# Side-chain replacements in a minibinder directed at KdsC

A proline at the head of a short helix is the most distinctive residue of this site, which also includes a neighbouring strand and the target's N-terminal segment. The target is 3-deoxy-D-manno-octulosonate 8-phosphate phosphatase KdsC from unclassified Gammaproteobacteria, and the binder is a helical protein of 72 residues. All structures here are predicted, and every reported effect rests on a computed assessment of the interface rather than a measurement.

Target sequence: MALAKTIRRKAGQVRLAVFDVDGVMTDGTILLGDNGAEFKTFNVHDGLGLVMLQQAGIDVAIISSRNSRAVAKRMLDLGIKHVLQGITDKAQALTELMQKLGIEDKATAYVGDDLVDLPAMSRAGLAIAVASARPEVLARADWITTAPGGHGGVREVCEMLLEAQGKLAGRVKKYTG

Starting binder: MTEEEIEDAAENLKENLARLVERIVAENGDGSGEFTPEQEAIIRAGAARLTRLYRRRMNPEEQEEFIALLKQ

The predicted pose of the binder on its target:
């Protein structure tokens, strides 16, 4: 599918891709046990997409309002070094991360699904919503995935960014020969 | 901007709005075509924001063409 030229230009400038976790990397459901045990379901296609972004030189971060050891372990397994959990002000956390990395807002993409993501989406140069996002979030996105959170939406973002930078075909060729 | 680029921008805006509308319709549960004032405000806000996004790259003549395409 062809991207609008404005979106392609913005995606081509991205050096930092930041993701919410719940509702973006997951479908937004939480499985709770009687003793307070909490489980999350991550999508494996998303995982390879995130690895491919990093291999292409795009920094990957997550910003989450929750604290979860499962999230920390998942990000460690994927080699994601910028894991911000327990965050109440996502826009401030994003600003601080961009300053730490020396990356401008025009080079930053933020992927969200719910109202708490809106301040961070407004800060980023490229605001992305997964298809399953709340209507208020869809209304404020520059680009919207076709797949929902937890079901390939993140993979779709990864591939869109790689394609806009001319890096997707080379990544795929490593697997197809 | 070329004429093709202006048409591409209009198509992207229409696509994003269609996805927003589809999501809102799904929340009504019965596929009703009538929106609450709040839902209409969300749709208008999305259209206004996307219009501003694309207009920044256009001269006045290009903006007139873009707006005309959105009314089709």
């Amino acid at each position: 599918m062809a991207l609008a030229k404005t979106i392609r230009r913005k995606a081509g400038q991205v050096r930092l891709a930041v993701f919410d976790v719940d509702g973006v990397m997951t479908d937004g459901t939480i499985l709770l046990g009687d003793n307070g045990a909490e489980f999350k379901t991550f999508n494996v296609h998303d995982g390879l997409g995130l690895v491919m972004l990093q291999q292409a030189g795009i920094d990957v971060a997550i910003i989450s309002s929750r604290n979860s050891r499962a999230v920390a372990k998942r990000m460690l397994d994927l080699g994601i070094k910028h894991v911000l959990q327990g965050i109440t002000d996502k826009a401030q956390a994003l600003t601080e991360l961009m300053q730490k990395l020396g990356i401008e807002d025009k080079a930053t993409a933020y992927v969200g699904d719910d109202l708490v993501d809106l301040p961070a989406m407004s800060r980023a140069g490229l605001a992305i919503a997964v298809a399953s996002a709340r209507p208020e979030v869809l209304a404020r996105a520059d680009w919207i995935t076709t797949a929902p959170g937890g079901h390939g939406g993140v993979r779709e973002v990864c591939e869109m960014l790689l394609e806009a930078q001319g890096k997707l075909a080379g990544r795929v060729k490593k697997y197809t020969g | 901007m070329t004429e093709e680029e202006i048409e591409d921008a209009a198509e992207n805006l229409k696509e994003n709005l269609a996805r927003l509308v589809e999501r809102i319709v799904a929340e009504n549960g019965d596929g009703s075509g009538e929106f609450t004032p709040e839902q209409e405000a969300i749709i208008r806000a999305g259209a206004a924001r996307l219009t501003r996004l694309y207009r920044r790259r256009m001269n006045p003549e290009e903006q007139e063409e873009f707006i005309a395409l959105l009314k089709q």

Each candidate carries one or two replacements in the binder and is compared with the template, the best design up to that point.

## 1. D8N

D8N, in helix 1, is disfavored by the calculation. The original aspartate rests against target A4 and hydrogen-bonds to the backbone of target K5, whereas the variant has no reliable binding geometry. Losing a charged acceptor may matter in this setting, and the starting design remains the template.

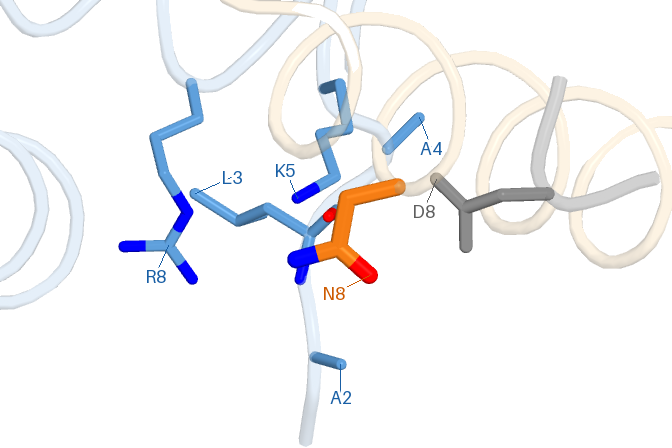
D8N (old side chain gray, new orange) near target A2, L3, A4, K5 and R8 (blue), with the variant superposed on the earlier pose. Here and below, any dashes link polar atoms that lie close in one sampled model; the text follows the consensus of the predictions, so the two can differ.

## 2. L50Q

With L50Q in helix 2, predicted affinity falls. The leucine only grazes target A141, yet the glutamine variant cannot be placed with confidence. So light a contact explains little, though a polar group may disturb the binder's own packing.

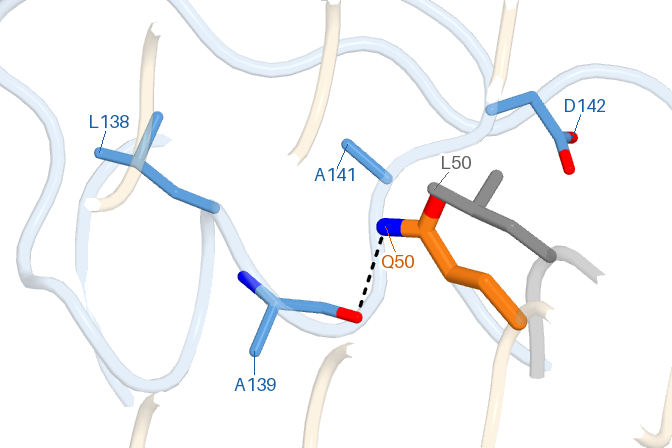
L50Q beside target L138, A139, A141 and D142.

## 3. N12S and E27L

The helix 1 pair N12S and E27L is inferior by the score. In the template, N12 lies against target A4, while E27 forms a salt bridge with target R134 and touches P135. Leucine cannot keep that charge pair, but the variant's pose is uncertain and neither replacement can be blamed alone.

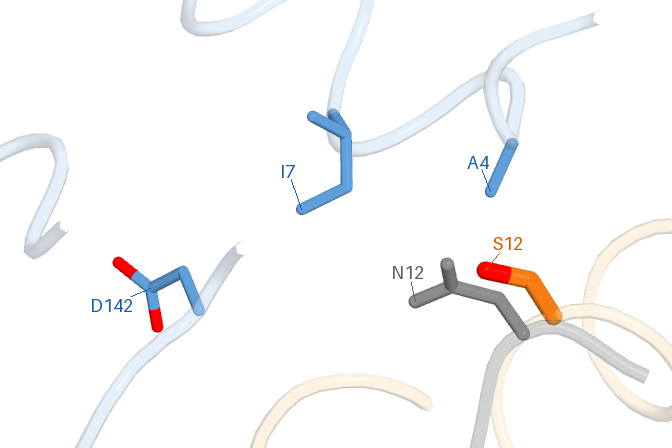
N12S near target A4, I7 and D142, with the variant superposed on the earlier pose.

## 4. R56E

R56E, in the loop after helix 2, is strongly favored by the calculation. Neither side chain holds a steady contact with the target, so local contacts do not explain the gain. Elsewhere, binder N12 gains hydrogen bonds to the backbone of target A2 and A4, binder L53 meets target D142, and binder D8 gives up its earlier contacts. Negative charge plausibly suits the vicinity of target R9 and K10. This candidate becomes the template.

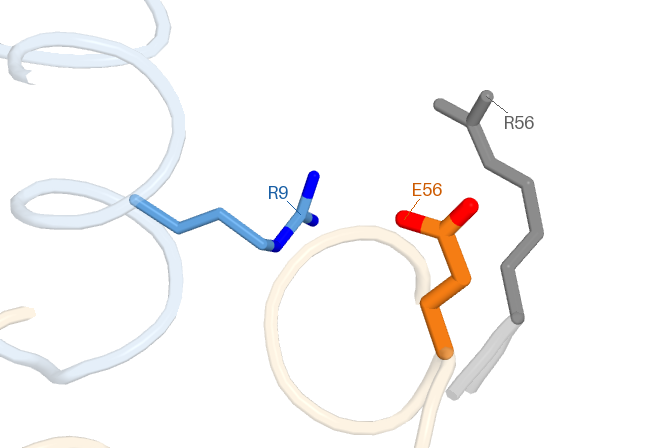
R56E and target R9.

## 5. R57I

R57I, at the next loop position, is predicted to destabilize the complex greatly. The arginine lies against target R9 despite their like charges, and removing that repulsion with isoleucine leaves no dependable pose. A branched hydrocarbon may be a poor fit for these polar surroundings.

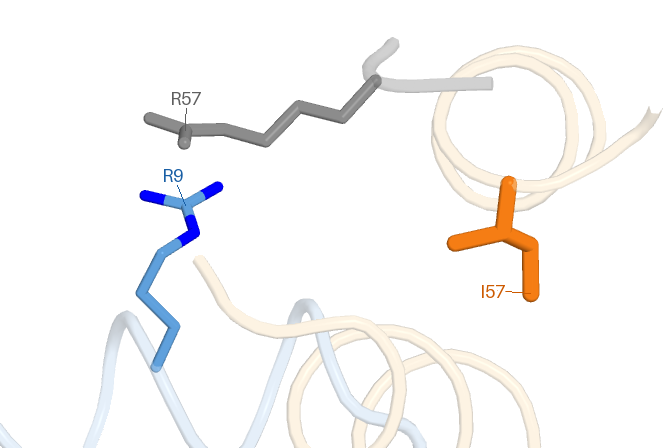
R57I near target R9, with the variant superposed on the earlier pose.

## 6. N16W and Y54R

Combining N16W in helix 1 with Y54R in helix 2 has a large negative predicted effect. N16 hydrogen-bonds to the backbone of target D142 and touches I144, while Y54 covers target A4, T6 and I7. The variant is not confidently docked, and the effects of added bulk and added charge cannot be separated.

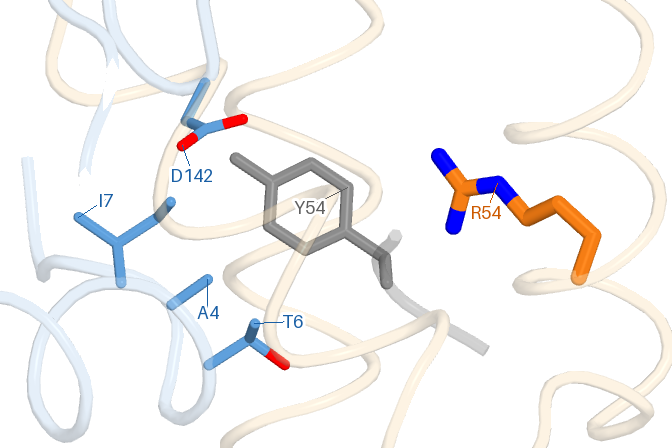
Y54R near target A4, T6, I7 and D142, with the variant superposed on the earlier pose.

## 7. Y54I

Y54I alone is far inferior by the score. The template's ring spans target A4, T6 and I7, but with isoleucine the model finds no convincing arrangement. Hydrophobicity thus seems insufficient, and the reach and flat face of tyrosine probably matter.

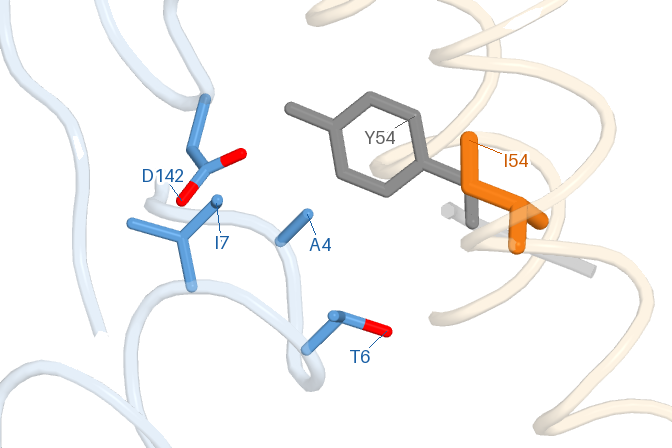
Y54I near target A4, T6, I7 and D142, with the variant superposed on the earlier pose.

## 8. R23A

Predicted affinity falls sharply with R23A in helix 1. The arginine hydrogen-bonds to the backbone of target A133 and lies across P135 and L138, whereas alanine merely brushes L138. These interactions apparently outweigh any repulsion from nearby target R134.

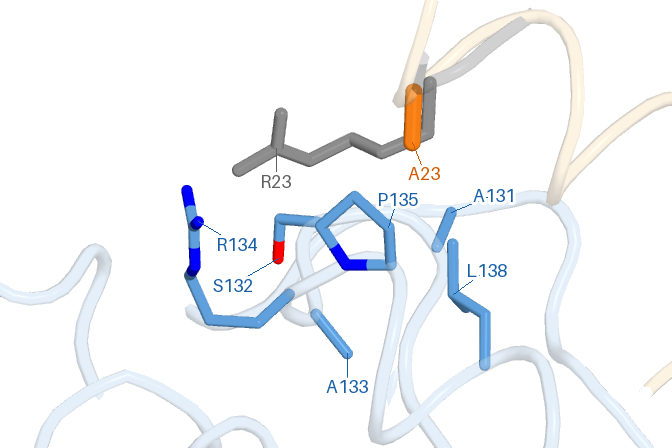
R23A beside target S132, A133, R134, P135 and L138.

## 9. M1D

M1D, at the binder's N-terminus, is strongly disfavored by the calculation. Methionine leans on target K5, while aspartate makes no lasting contact, despite its complementary charge. A long nonpolar chain may suit the lysine's hydrocarbon stem better, although this hardly accounts for so large an effect.

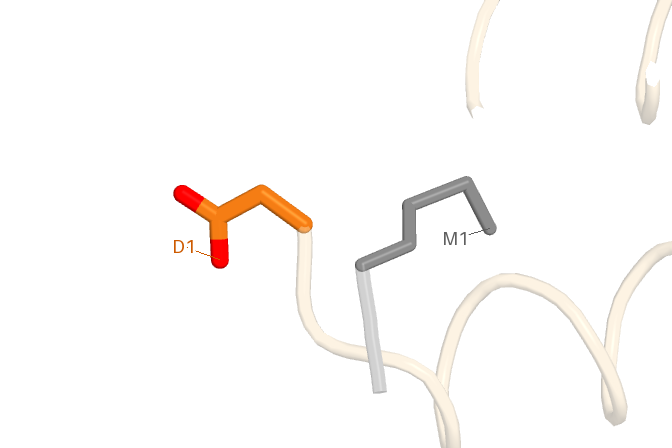
M1D, with the old binder superposed on the new pose and no target residue close enough to be drawn.

## 10. N16Y

For N16Y, the predicted effect is strongly negative. The binder adopts a different pose, in which tyrosine touches target T146 in place of the asparagine's contacts with D142 and I144. A large ring probably cannot fit where the small amide meets the target backbone, which is also consistent with the candidate containing N16W.

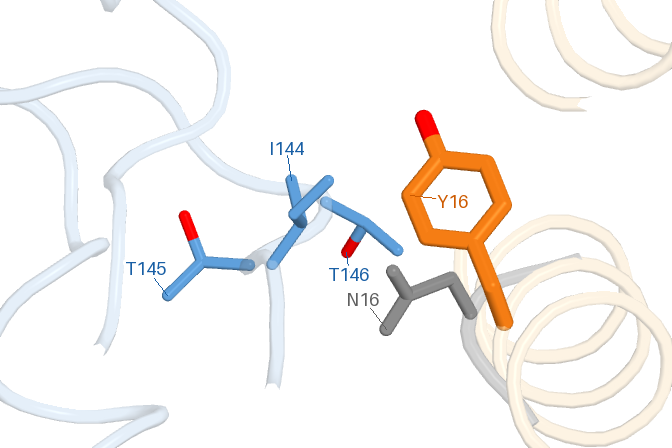
N16Y near target I144, T145 and T146, with the old binder superposed on the new pose.

## 11. D8S and E56T

Together, D8S and E56T are predicted to destabilize the complex severely. In the template, D8 only skims target A2, L3 and A4, and E56 has no steady partner. The variant's placement is unreliable, and contacts offer no explanation, though both replacements remove negative charge near a basic stretch of the target.

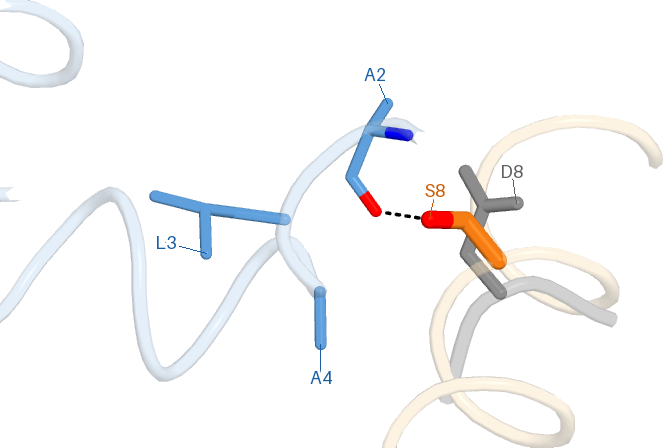
D8S beside target A2, L3 and A4.

## 12. D8N and R57D

Predicted affinity rises when D8N is combined with R57D. The aspartate at 57 replaces a like-charge encounter with a salt bridge to target R9 and adds a hydrogen bond to T6. Binder E56 now pairs with target R9 and K10, and binder L53 reaches K10, although binder N12 loses its hydrogen bond to target A4.

Position 8 stays in marginal contact. Since D8N alone is disfavored on the starting design, the charge reversal is the likelier source of the gain, but it is not isolated. Both replacements enter the template.

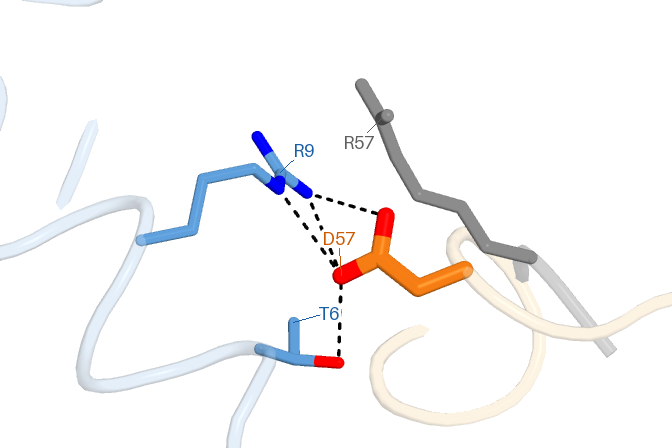
R57D beside target T6 and R9.

## 13. E5D and N12E

E5D with N12E, both in helix 1, is far inferior by the score. E5 forms a salt bridge with target K5, while N12 hydrogen-bonds to the backbone of target A2 and touches A4. No trustworthy pose emerges for the variant. Either the shorter reach of aspartate or the loss of the amide donor could be responsible.

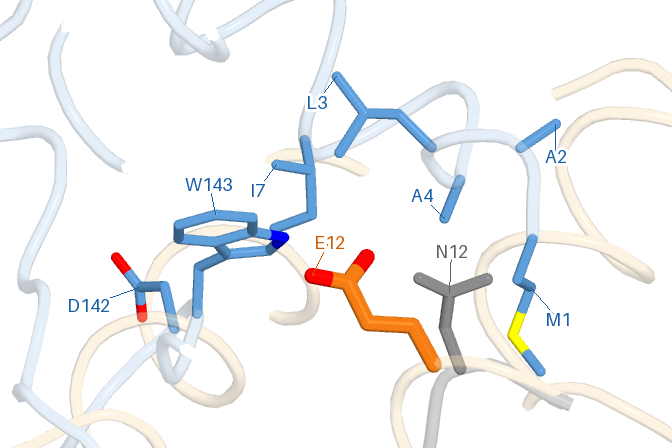
N12E near target A2, L3, A4, I7 and W143, with the variant superposed on the earlier pose.

## 14. G46D

The calculation strongly disfavors G46D in helix 2. Glycine makes only glancing contact with target A139, and the aspartate variant has no well-defined docking. The helix probably passes too close to the target to admit a charged side chain.

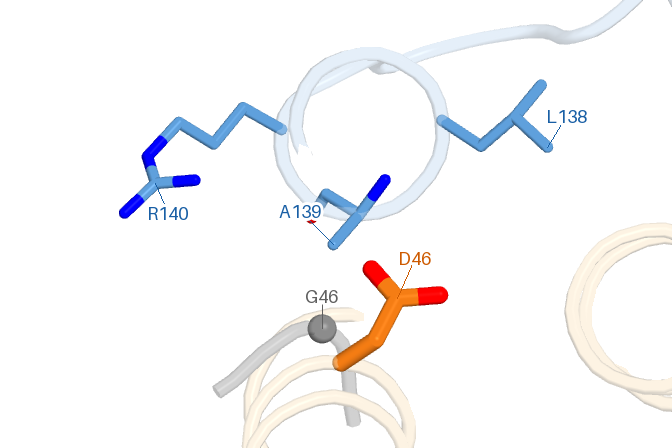
G46D beside target L138, A139 and R140.

## 15. L53V

L53V, in helix 2, is predicted to stabilize the complex. Leucine touches target T6, K10 and D142, whereas valine touches only D142. Binder N12, N16 and Y54 gain hydrogen bonds to the backbone of target A4, I144 and D142, respectively, while binder R49 loses its bond to target A141. The smaller side chain may let its neighbours settle closer, and it is carried forward.

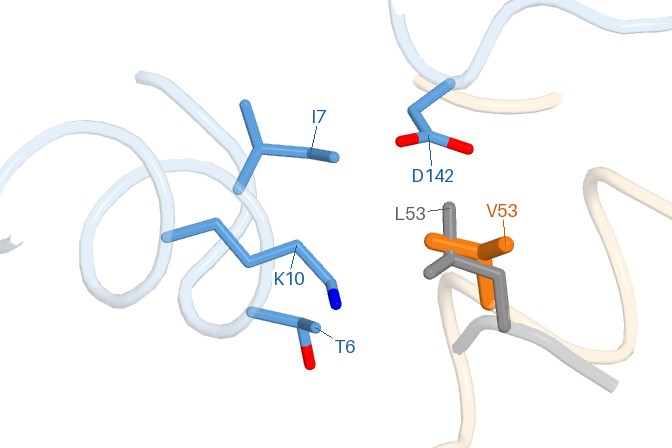
L53V among target T6, I7, K10 and D142.

## 16. N12Q and D57R

N12Q together with D57R has a large negative predicted effect. Glutamine keeps the hydrogen bond to target A4 but loses that to A2. Arginine forfeits the bond to target T6 and turns the salt bridge with R9 back into a like-charge contact. Backbone hydrogen bonds also shift around binder N16, R23 and R49. Either replacement could contribute, and the template is unchanged.

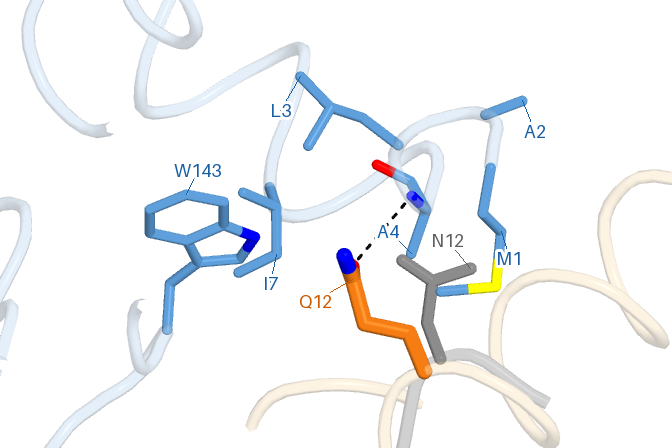
N12Q beside target M1, A2, L3, A4, I7 and W143.

## What the target asks of a binder

The best design is candidate 15, which carries D8N, L53V, R56E and R57D. It is far superior to the starting design by the score, and its interface is modelled with confidence.

Final binder: MTEEEIENAAENLKENLARLVERIVAENGDGSGEFTPEQEAIIRAGAARLTRVYREDMNPEEQEEFIALLKQ

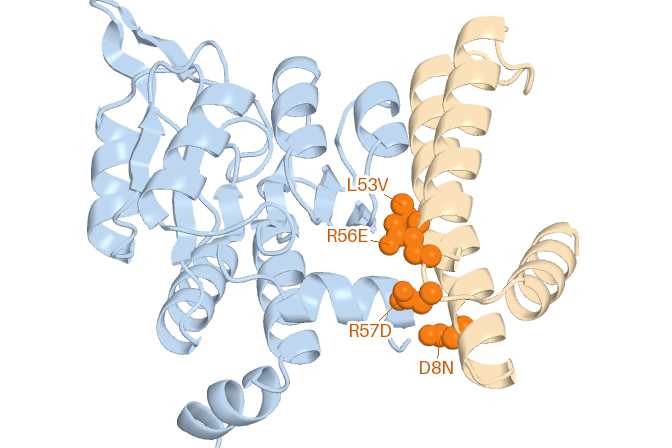
The final complex, with the target pale blue, the binder pale orange and the side chains that differ from the start as orange spheres.

The predictions favor acidic residues at binder positions 56 and 57, facing target R9 and K10. They also favor compact amides against exposed target backbone: binder N12 at A2 and A4, and N16 at I144. Binder N8 bonds to target A2 and L3 in the final model, though its own benefit is unproven.

Around target P135, the predictions favor the long arginine at binder position 23, which reaches the backbone of S132 and A133. Binder L20, I24 and I42 supply nonpolar packing there, and binder R19 and R49 bond to the backbone of target I144 and R140, although none of these is varied. Binder E27 and E5 pair with target R134 and K5.

On helix 2, the preferred residues are glycine at 46, leucine at 50, valine at 53 and tyrosine at 54. The calculations argue against aromatic bulk at 16, truncation at 23, aspartate at 1 or 46, glutamine at 50, isoleucine at 54 or 57, and positive charge facing the target's basic N-terminal helix.